# Fitting a nanobody to a loop-and-helix face of a monooxygenase

## The starting interface

The target is an antibiotic biosynthesis monooxygenase from unclassified Bermanella, and the binder is a nanobody. All structures here are models, and every effect is a structure predictor's score of the interface, untested by experiment.

Target sequence: MIKVIIERNIAEGLELNYSDAIRTTLKAVLEAPGYISSQSLTDIHRPNHRLIVINWTSVQAWEKWQSSEERKNALANITPILEGGEKITVAEVR

Starting nanobody: QVQLVESGGGLVQAGDSLRLSCAASGRSISDLAIAWFRQAPGKEREFVAAIIVGLDIIYYADSVRGRFTISKDNAKNTVNLRMNSLKSEDTAIYYCAAIDSSRLQGLARPESWEYWGQGTQVTVSS

Numbering runs sequentially along each chain, so nanobody positions do not follow an antibody scheme.

The starting design sits across two target regions. Its framework covers the G13–D20 region: F47 rests on L14, the backbone of Y60 hydrogen-bonds to N17, and R65 forms a salt bridge with D20. D62 hydrogen-bonds to the backbones of G13, E15 and L16, although its negative charge lies close to that of E15. The binder's CDR2 and CDR3 loops cover the target's N77–E83 stretch. The side chain of Y59 hydrogen-bonds to the backbone of N77 and lies against P80 and I81. L107 touches the same two residues and pairs backbone to backbone with P80, while R109 forms a salt bridge with E83.

## The CDR3 tip and the CDR2 edge

The first design carries G106K, at the tip of CDR3. The interaction between the target and the G106K variant is predicted to benefit. G106 only grazes P80 and L82, whereas K106 forms a backbone hydrogen bond with P80. Glycine is unusually flexible, so a residue with a side chain may steady the loop here. Nearby, I57 now touches N77 and L104 touches P80. G106K joins the incumbent.

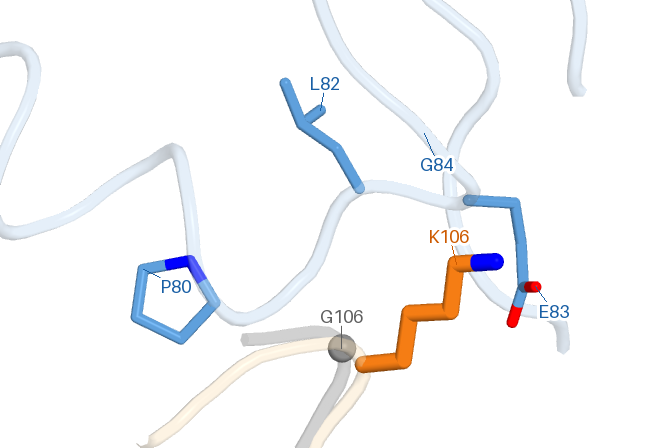
G106K in CDR3, with the old side chain gray, the new one orange and target residues P80, L82, E83 and G84 blue. Only one of the repeated predictions is pictured each time, with dashes for its possible hydrogen bonds; a bond that most other predictions lack is treated as absent in the text.

The next design pairs I57T in CDR2 with Q105M in CDR3. I57T/Q105M is likely an improvement, by the model's reckoning. I57 makes a nonpolar contact with N77; T57 replaces it with a hydrogen bond, perhaps a better match for a polar asparagine. M105, like Q105, only brushes P80, and Y59 loses its contact there. The gain belongs to the pair, and both mutations are kept.

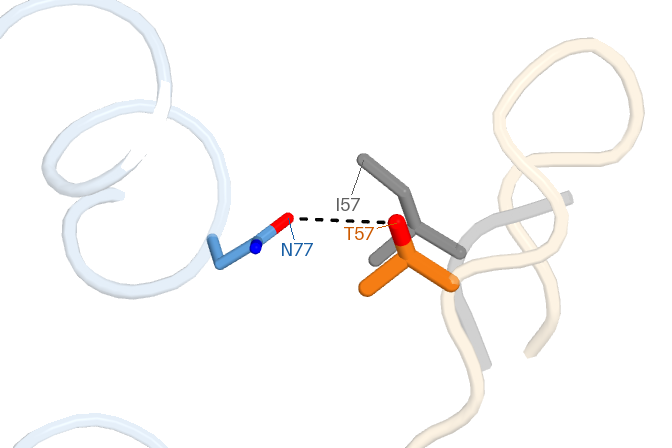
I57T in CDR2, beside target residue N77.

I58P/L107I follows, one mutation in each loop. Flag on I58P/L107I: possible affinity loss, as predicted. Position 58 has only slight contact with N17 before and after. I107 keeps the backbone bond to P80 and the contacts with P80 and I81, and even adds L14, so the contacts do not explain the drop. Proline's rigidity may disturb CDR2, but the two mutations are not separated. The incumbent stands.

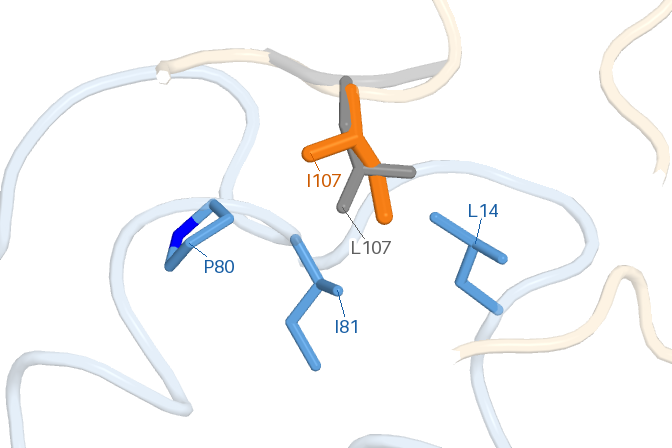
L107I in CDR3, with target residues L14, P80 and I81.

K106R is tried alone, swapping one positively charged side chain for another. The interaction between the target and the K106R variant is predicted to be essentially unaffected. The backbone bond to P80 survives, and Y59 regains its contact with P80. Since that bond does not depend on the side chain, a near-neutral result is reasonable. K106 stays in the incumbent.

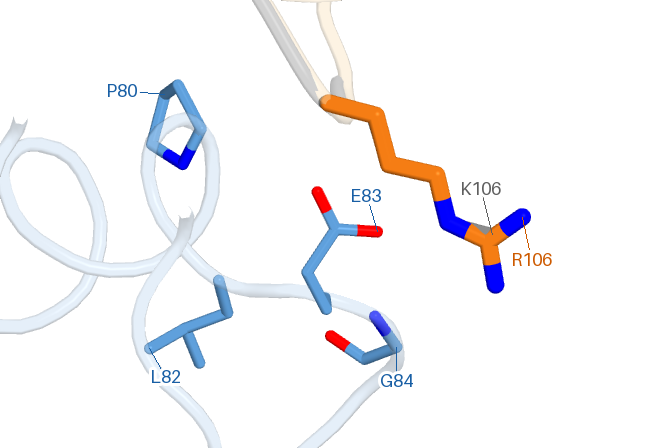
K106R in CDR3, with target residues P80, L82, E83 and G84.

The same arginine returns with a second mutation, as K106R/L107Q. It is likely a setback, and a large one in the prediction. The model no longer places either residue reliably, so there are no new contacts to read. Because K106R alone is neutral on this incumbent, suspicion falls on L107Q: a polar amide probably suits the greasy spot beside P80 and I81 poorly. Neither mutation is kept.

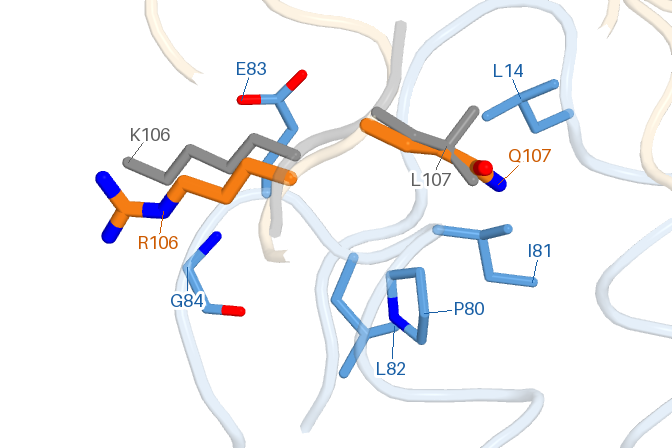
K106R and L107Q in CDR3, with target residues L14, P80, I81, L82, E83 and G84.

## Residue 59 and its CDR3 neighbors

Y59W/L107V changes both loops at once. Flag on Y59W/L107V: possible affinity gain, as modelled. Y59 covers N17 and I81; W59 covers those plus N77 and P80, and its side chain still hydrogen-bonds to the backbone of N77. Tryptophan's larger aromatic surface may account for the wider cover. V107 keeps the backbone bond to P80 but loses I81. K106 gives up its own backbone bond, and its side chain now reaches the backbones of T79 and L82. L104 leaves P80. Credit is shared, and both mutations enter the incumbent.

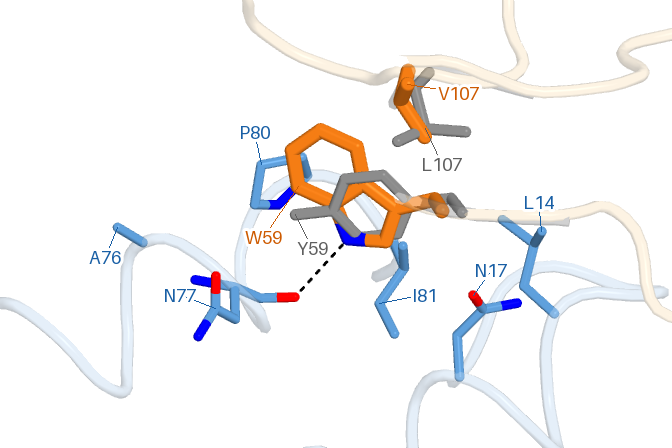
Y59W in CDR2 and L107V in CDR3, with target residues L14, N17, A76, N77, P80 and I81.

W59L tests residue 59 by itself. The interaction between the target and the W59L variant is predicted to suffer badly. L59 still touches N17, P80 and I81, but loses both its packing against N77 and its hydrogen bond there, which a leucine side chain cannot make. K106 also loses its bonds to T79 and L82 and its contact with P80, while V107 gains I81. The incumbent keeps W59.

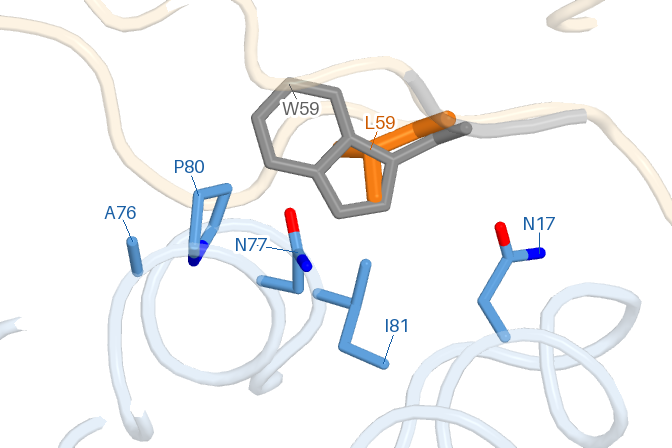
W59L in CDR2, with target residues N17, A76, N77, P80 and I81.

K106P/V107Q alters two adjacent CDR3 residues. It is likely a setback, again predicted to be large. In the incumbent, the K106 side chain hydrogen-bonds to the backbones of T79, L82 and G84, and V107 pairs with P80. The model places neither replacement with confidence. Proline cannot supply lysine's charged, hydrogen-bonding end, which may contribute, but the pair cannot be split. Both mutations are dropped.

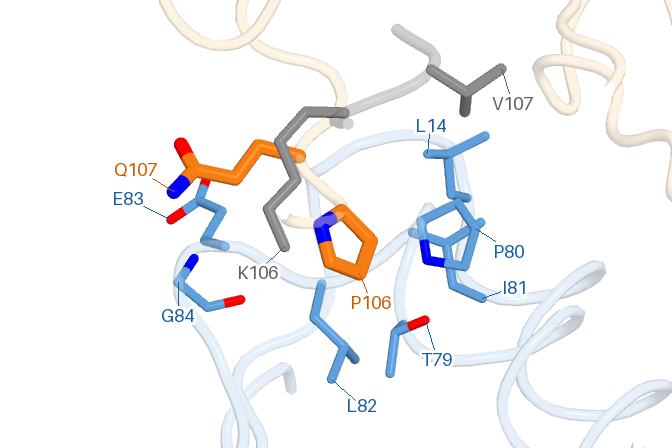
K106P and V107Q in CDR3, with target residues L14, T79, P80, I81, L82, E83 and G84.

I58V/K106R brings arginine back, now alongside W59 and V107. Flag on I58V/K106R: possible affinity loss, by prediction. V58 grazes N17 just as I58 does. R106 forms a salt bridge with E83 but gives up lysine's backbone bonds and its contacts with P80 and G84. One charge pair may not repay that loss, though I58V could also contribute. The incumbent is unchanged.

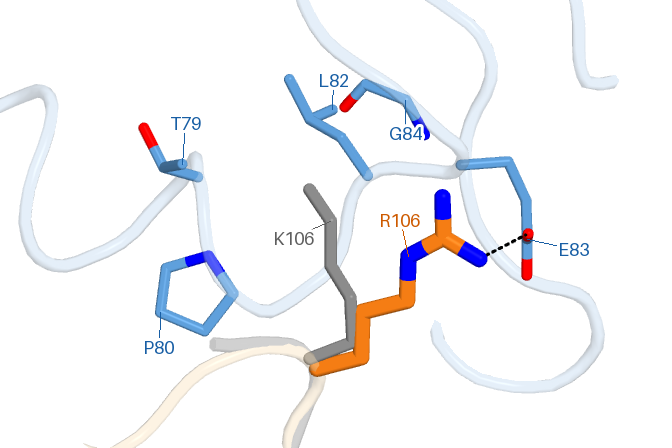
K106R in CDR3, with target residues T79, P80, L82, E83 and G84.

W59S/K106L shrinks one side chain and removes the charge from another. The interaction between the target and the W59S/K106L variant is predicted to suffer badly. Neither new residue is placed reliably. Serine is far too small to replace tryptophan's surface, which may be part of the problem, but the shares of the two mutations remain unknown. W59 and K106 stay.

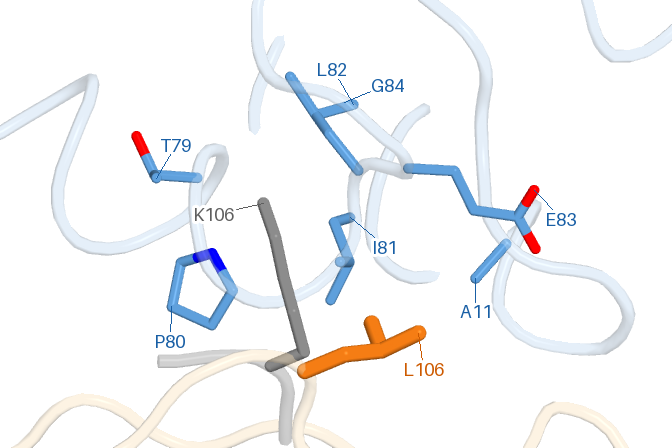
K106L in CDR3, with target residues A11, T79, P80, I81, L82, E83 and G84.

## Residue 57 beside A76 and N77

T57I restores the starting residue, but in a changed setting. T57I is likely an improvement, according to the model. T57 hydrogen-bonds to N77; I57 gives that up and lies against both A76 and N77. A larger nonpolar side chain probably suits the alanine better. The earlier I57T gain came together with Q105M and before W59, so the two results need not conflict. I57 joins the incumbent.

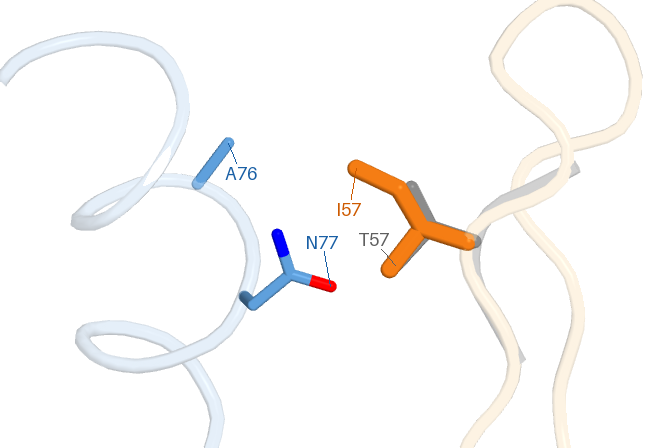
T57I in CDR2, with target residues A76 and N77.

I57F/M105R enlarges residue 57 and puts a positive charge at 105. Flag on I57F/M105R: possible affinity loss, predicted to be large. F57 touches the same A76 and N77, and R105 still only skims P80, but K106 loses its contact with P80. A second positive charge beside K106 may be unwelcome, though the contacts hardly explain so big a drop. I57 and M105 remain.

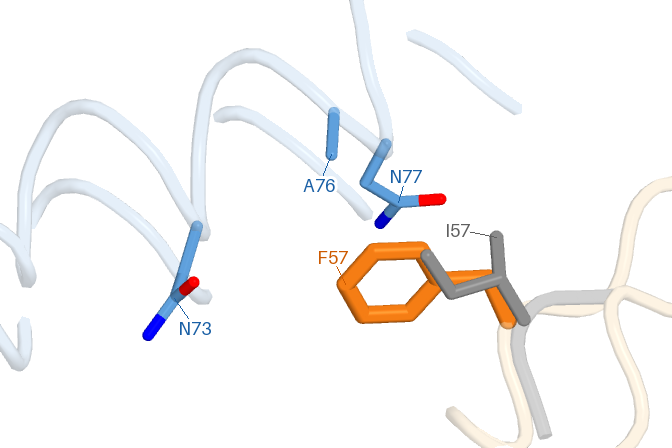
I57F in CDR2, with target residues N73, A76 and N77.

W59Y/M105R keeps an aromatic at 59 and repeats the arginine at 105. The interaction between the target and the W59Y/M105R variant is predicted to suffer badly. Y59 keeps the hydrogen bond to N77 but no longer lies against that residue, as might be expected of a smaller ring. I57 loses A76 and K106 loses P80. Blame cannot be divided between the two mutations, and the incumbent holds.

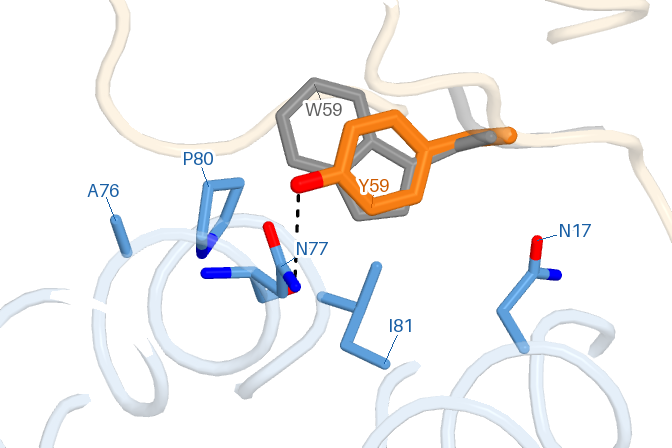
W59Y in CDR2, with target residues N17, A76, N77, P80 and I81.

## Residue 107 against P80

V107F makes a single change at the residue that pairs with P80. V107F is likely a setback, and the predicted loss is large. V107 offers a compact nonpolar side chain along with its backbone bond, while F107 is not placed with confidence. The aromatic ring may simply be too bulky here. V107 is retained.

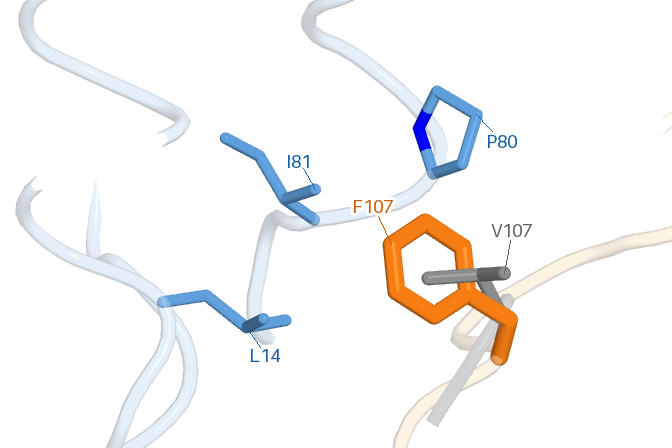
V107F in CDR3, with target residues L14, P80 and I81.

I57F/V107Y puts an aromatic residue in each loop. Flag on I57F/V107Y: possible affinity loss, large in the prediction. Neither residue has a dependable position, so no contacts can be compared. Tyrosine is as bulky as phenylalanine, which may matter at 107, but I57F clouds the reading. The incumbent keeps I57 and V107.

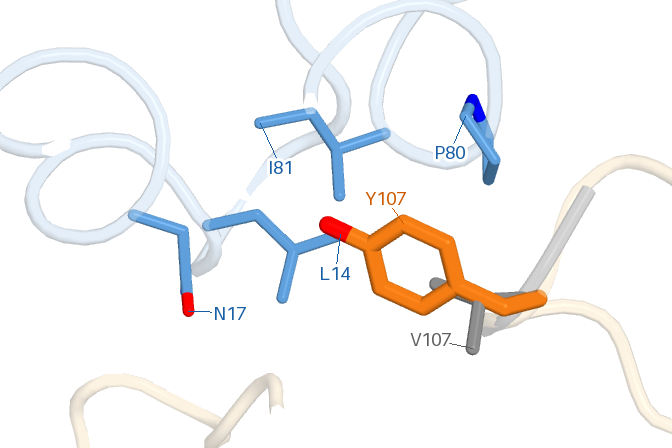
V107Y in CDR3, laid onto the earlier design's pose, with target residues L14, N17, P80 and I81.

## CDR2 and CDR3 around the E83 loop

I57V/K106L trims residue 57 and swaps lysine for a nonpolar residue. The interaction between the target and the I57V/K106L variant is predicted to suffer. V57 keeps N77 but loses A76, and L106 merely grazes T79, P80 and L82. Leucine's side chain cannot form lysine's hydrogen bonds, a likely contributor. Neither mutation is adopted.

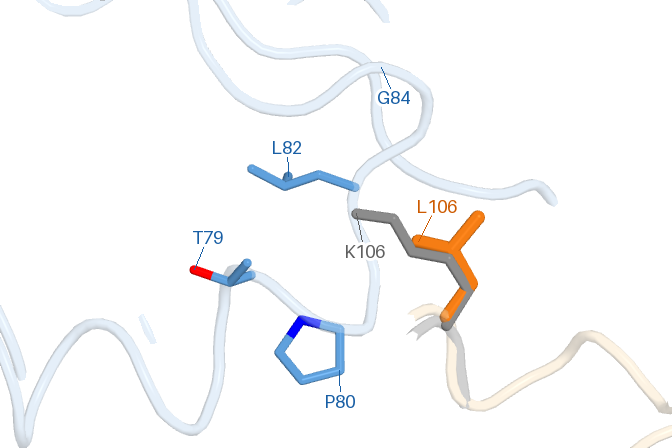
K106L in CDR3, with target residues T79, P80, L82 and G84.

I57V/K106Q repeats the valine beside a polar, uncharged residue. It is likely a setback in the model's terms. V57 again loses A76. Q106 hydrogen-bonds to E83 but abandons the backbones of T79, L82 and G84. Polarity alone may not replace lysine's reach and charge, although I57V may share the blame. The incumbent stands.

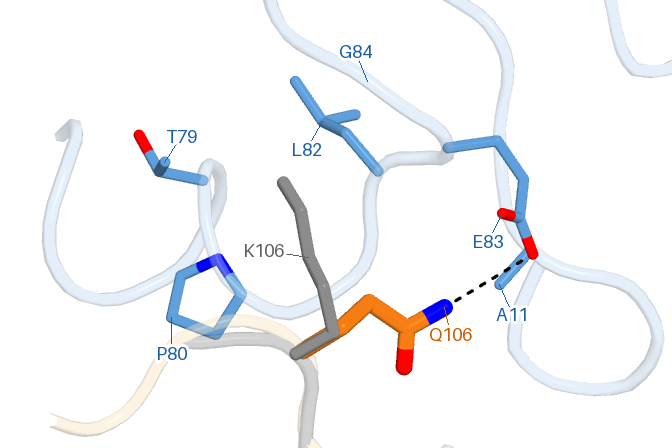
K106Q in CDR3, with target residues A11, T79, P80, L82, E83 and G84.

W59F/A108W exchanges one aromatic for another and adds a second. Flag on W59F/A108W: possible no-op for affinity, as predicted. F59 still covers N17, N77, P80 and I81 but lacks the hydrogen bond to N77. A108 scarcely meets L14, while W108 spreads over A11, L14, I81, L82 and E83. K106 loses its bond to T79 and its contacts with P80 and G84. The large new surface may offset those losses. The incumbent is kept.

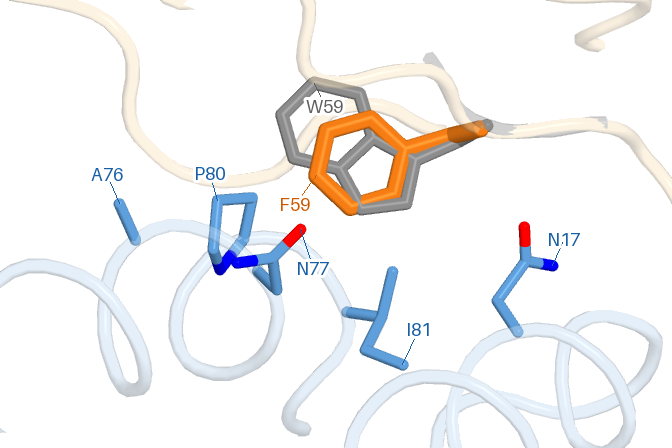
W59F in CDR2, with target residues N17, A76, N77, P80 and I81.

## The complete interface

The overall best is therefore the design that T57I produced. It differs from the start by Y59W/Q105M/G106K/L107V, with I57 back in place, and is predicted to be far better than the start.

Final nanobody: QVQLVESGGGLVQAGDSLRLSCAASGRSISDLAIAWFRQAPGKEREFVAAIIVGLDIIWYADSVRGRFTISKDNAKNTVNLRMNSLKSEDTAIYYCAAIDSSRLMKVARPESWEYWGQGTQVTVSS

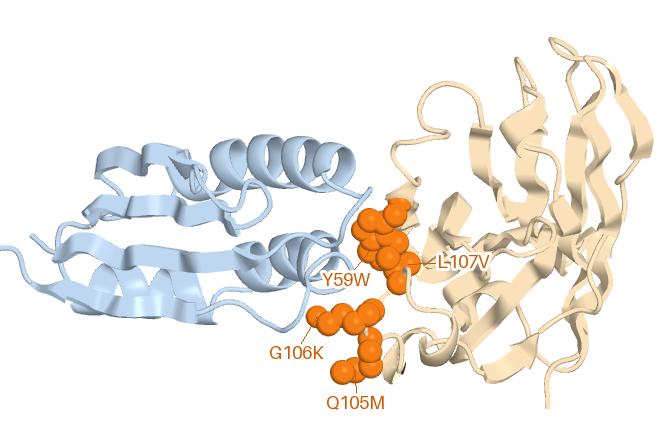
The whole final complex, target pale blue and binder pale orange, with side chains that differ from the start as orange spheres.

## What this target wants from a binder

The predictions favor a broad aromatic at 59, lying over N17, N77, P80 and I81. Tryptophan is the best choice seen, and leucine alone costs a great deal. Phenylalanine holds level only in company with A108W.

At 106 they favor lysine, whose side chain reaches the backbones of T79, L82 and G84. Arginine is neutral early on, but falls behind later when paired with I58V. Leucine, glutamine and proline appear only in losing pairs.

At 107, beside P80, a compact nonpolar residue such as valine or leucine fits. Phenylalanine is best avoided, and probably glutamine and tyrosine too. At 57, isoleucine suits A76 and N77 in the final setting; valine and phenylalanine look weaker, but were never tested alone. M105 arrived with another mutation, so its own value is unclear, and arginine there is suspect.

The framework contacts, R65 with D20 and D62 along G13–L16, run through every comparison unchanged in sequence, as does R109 with E83 in CDR3. Keeping them is prudent, though their individual worth is untested.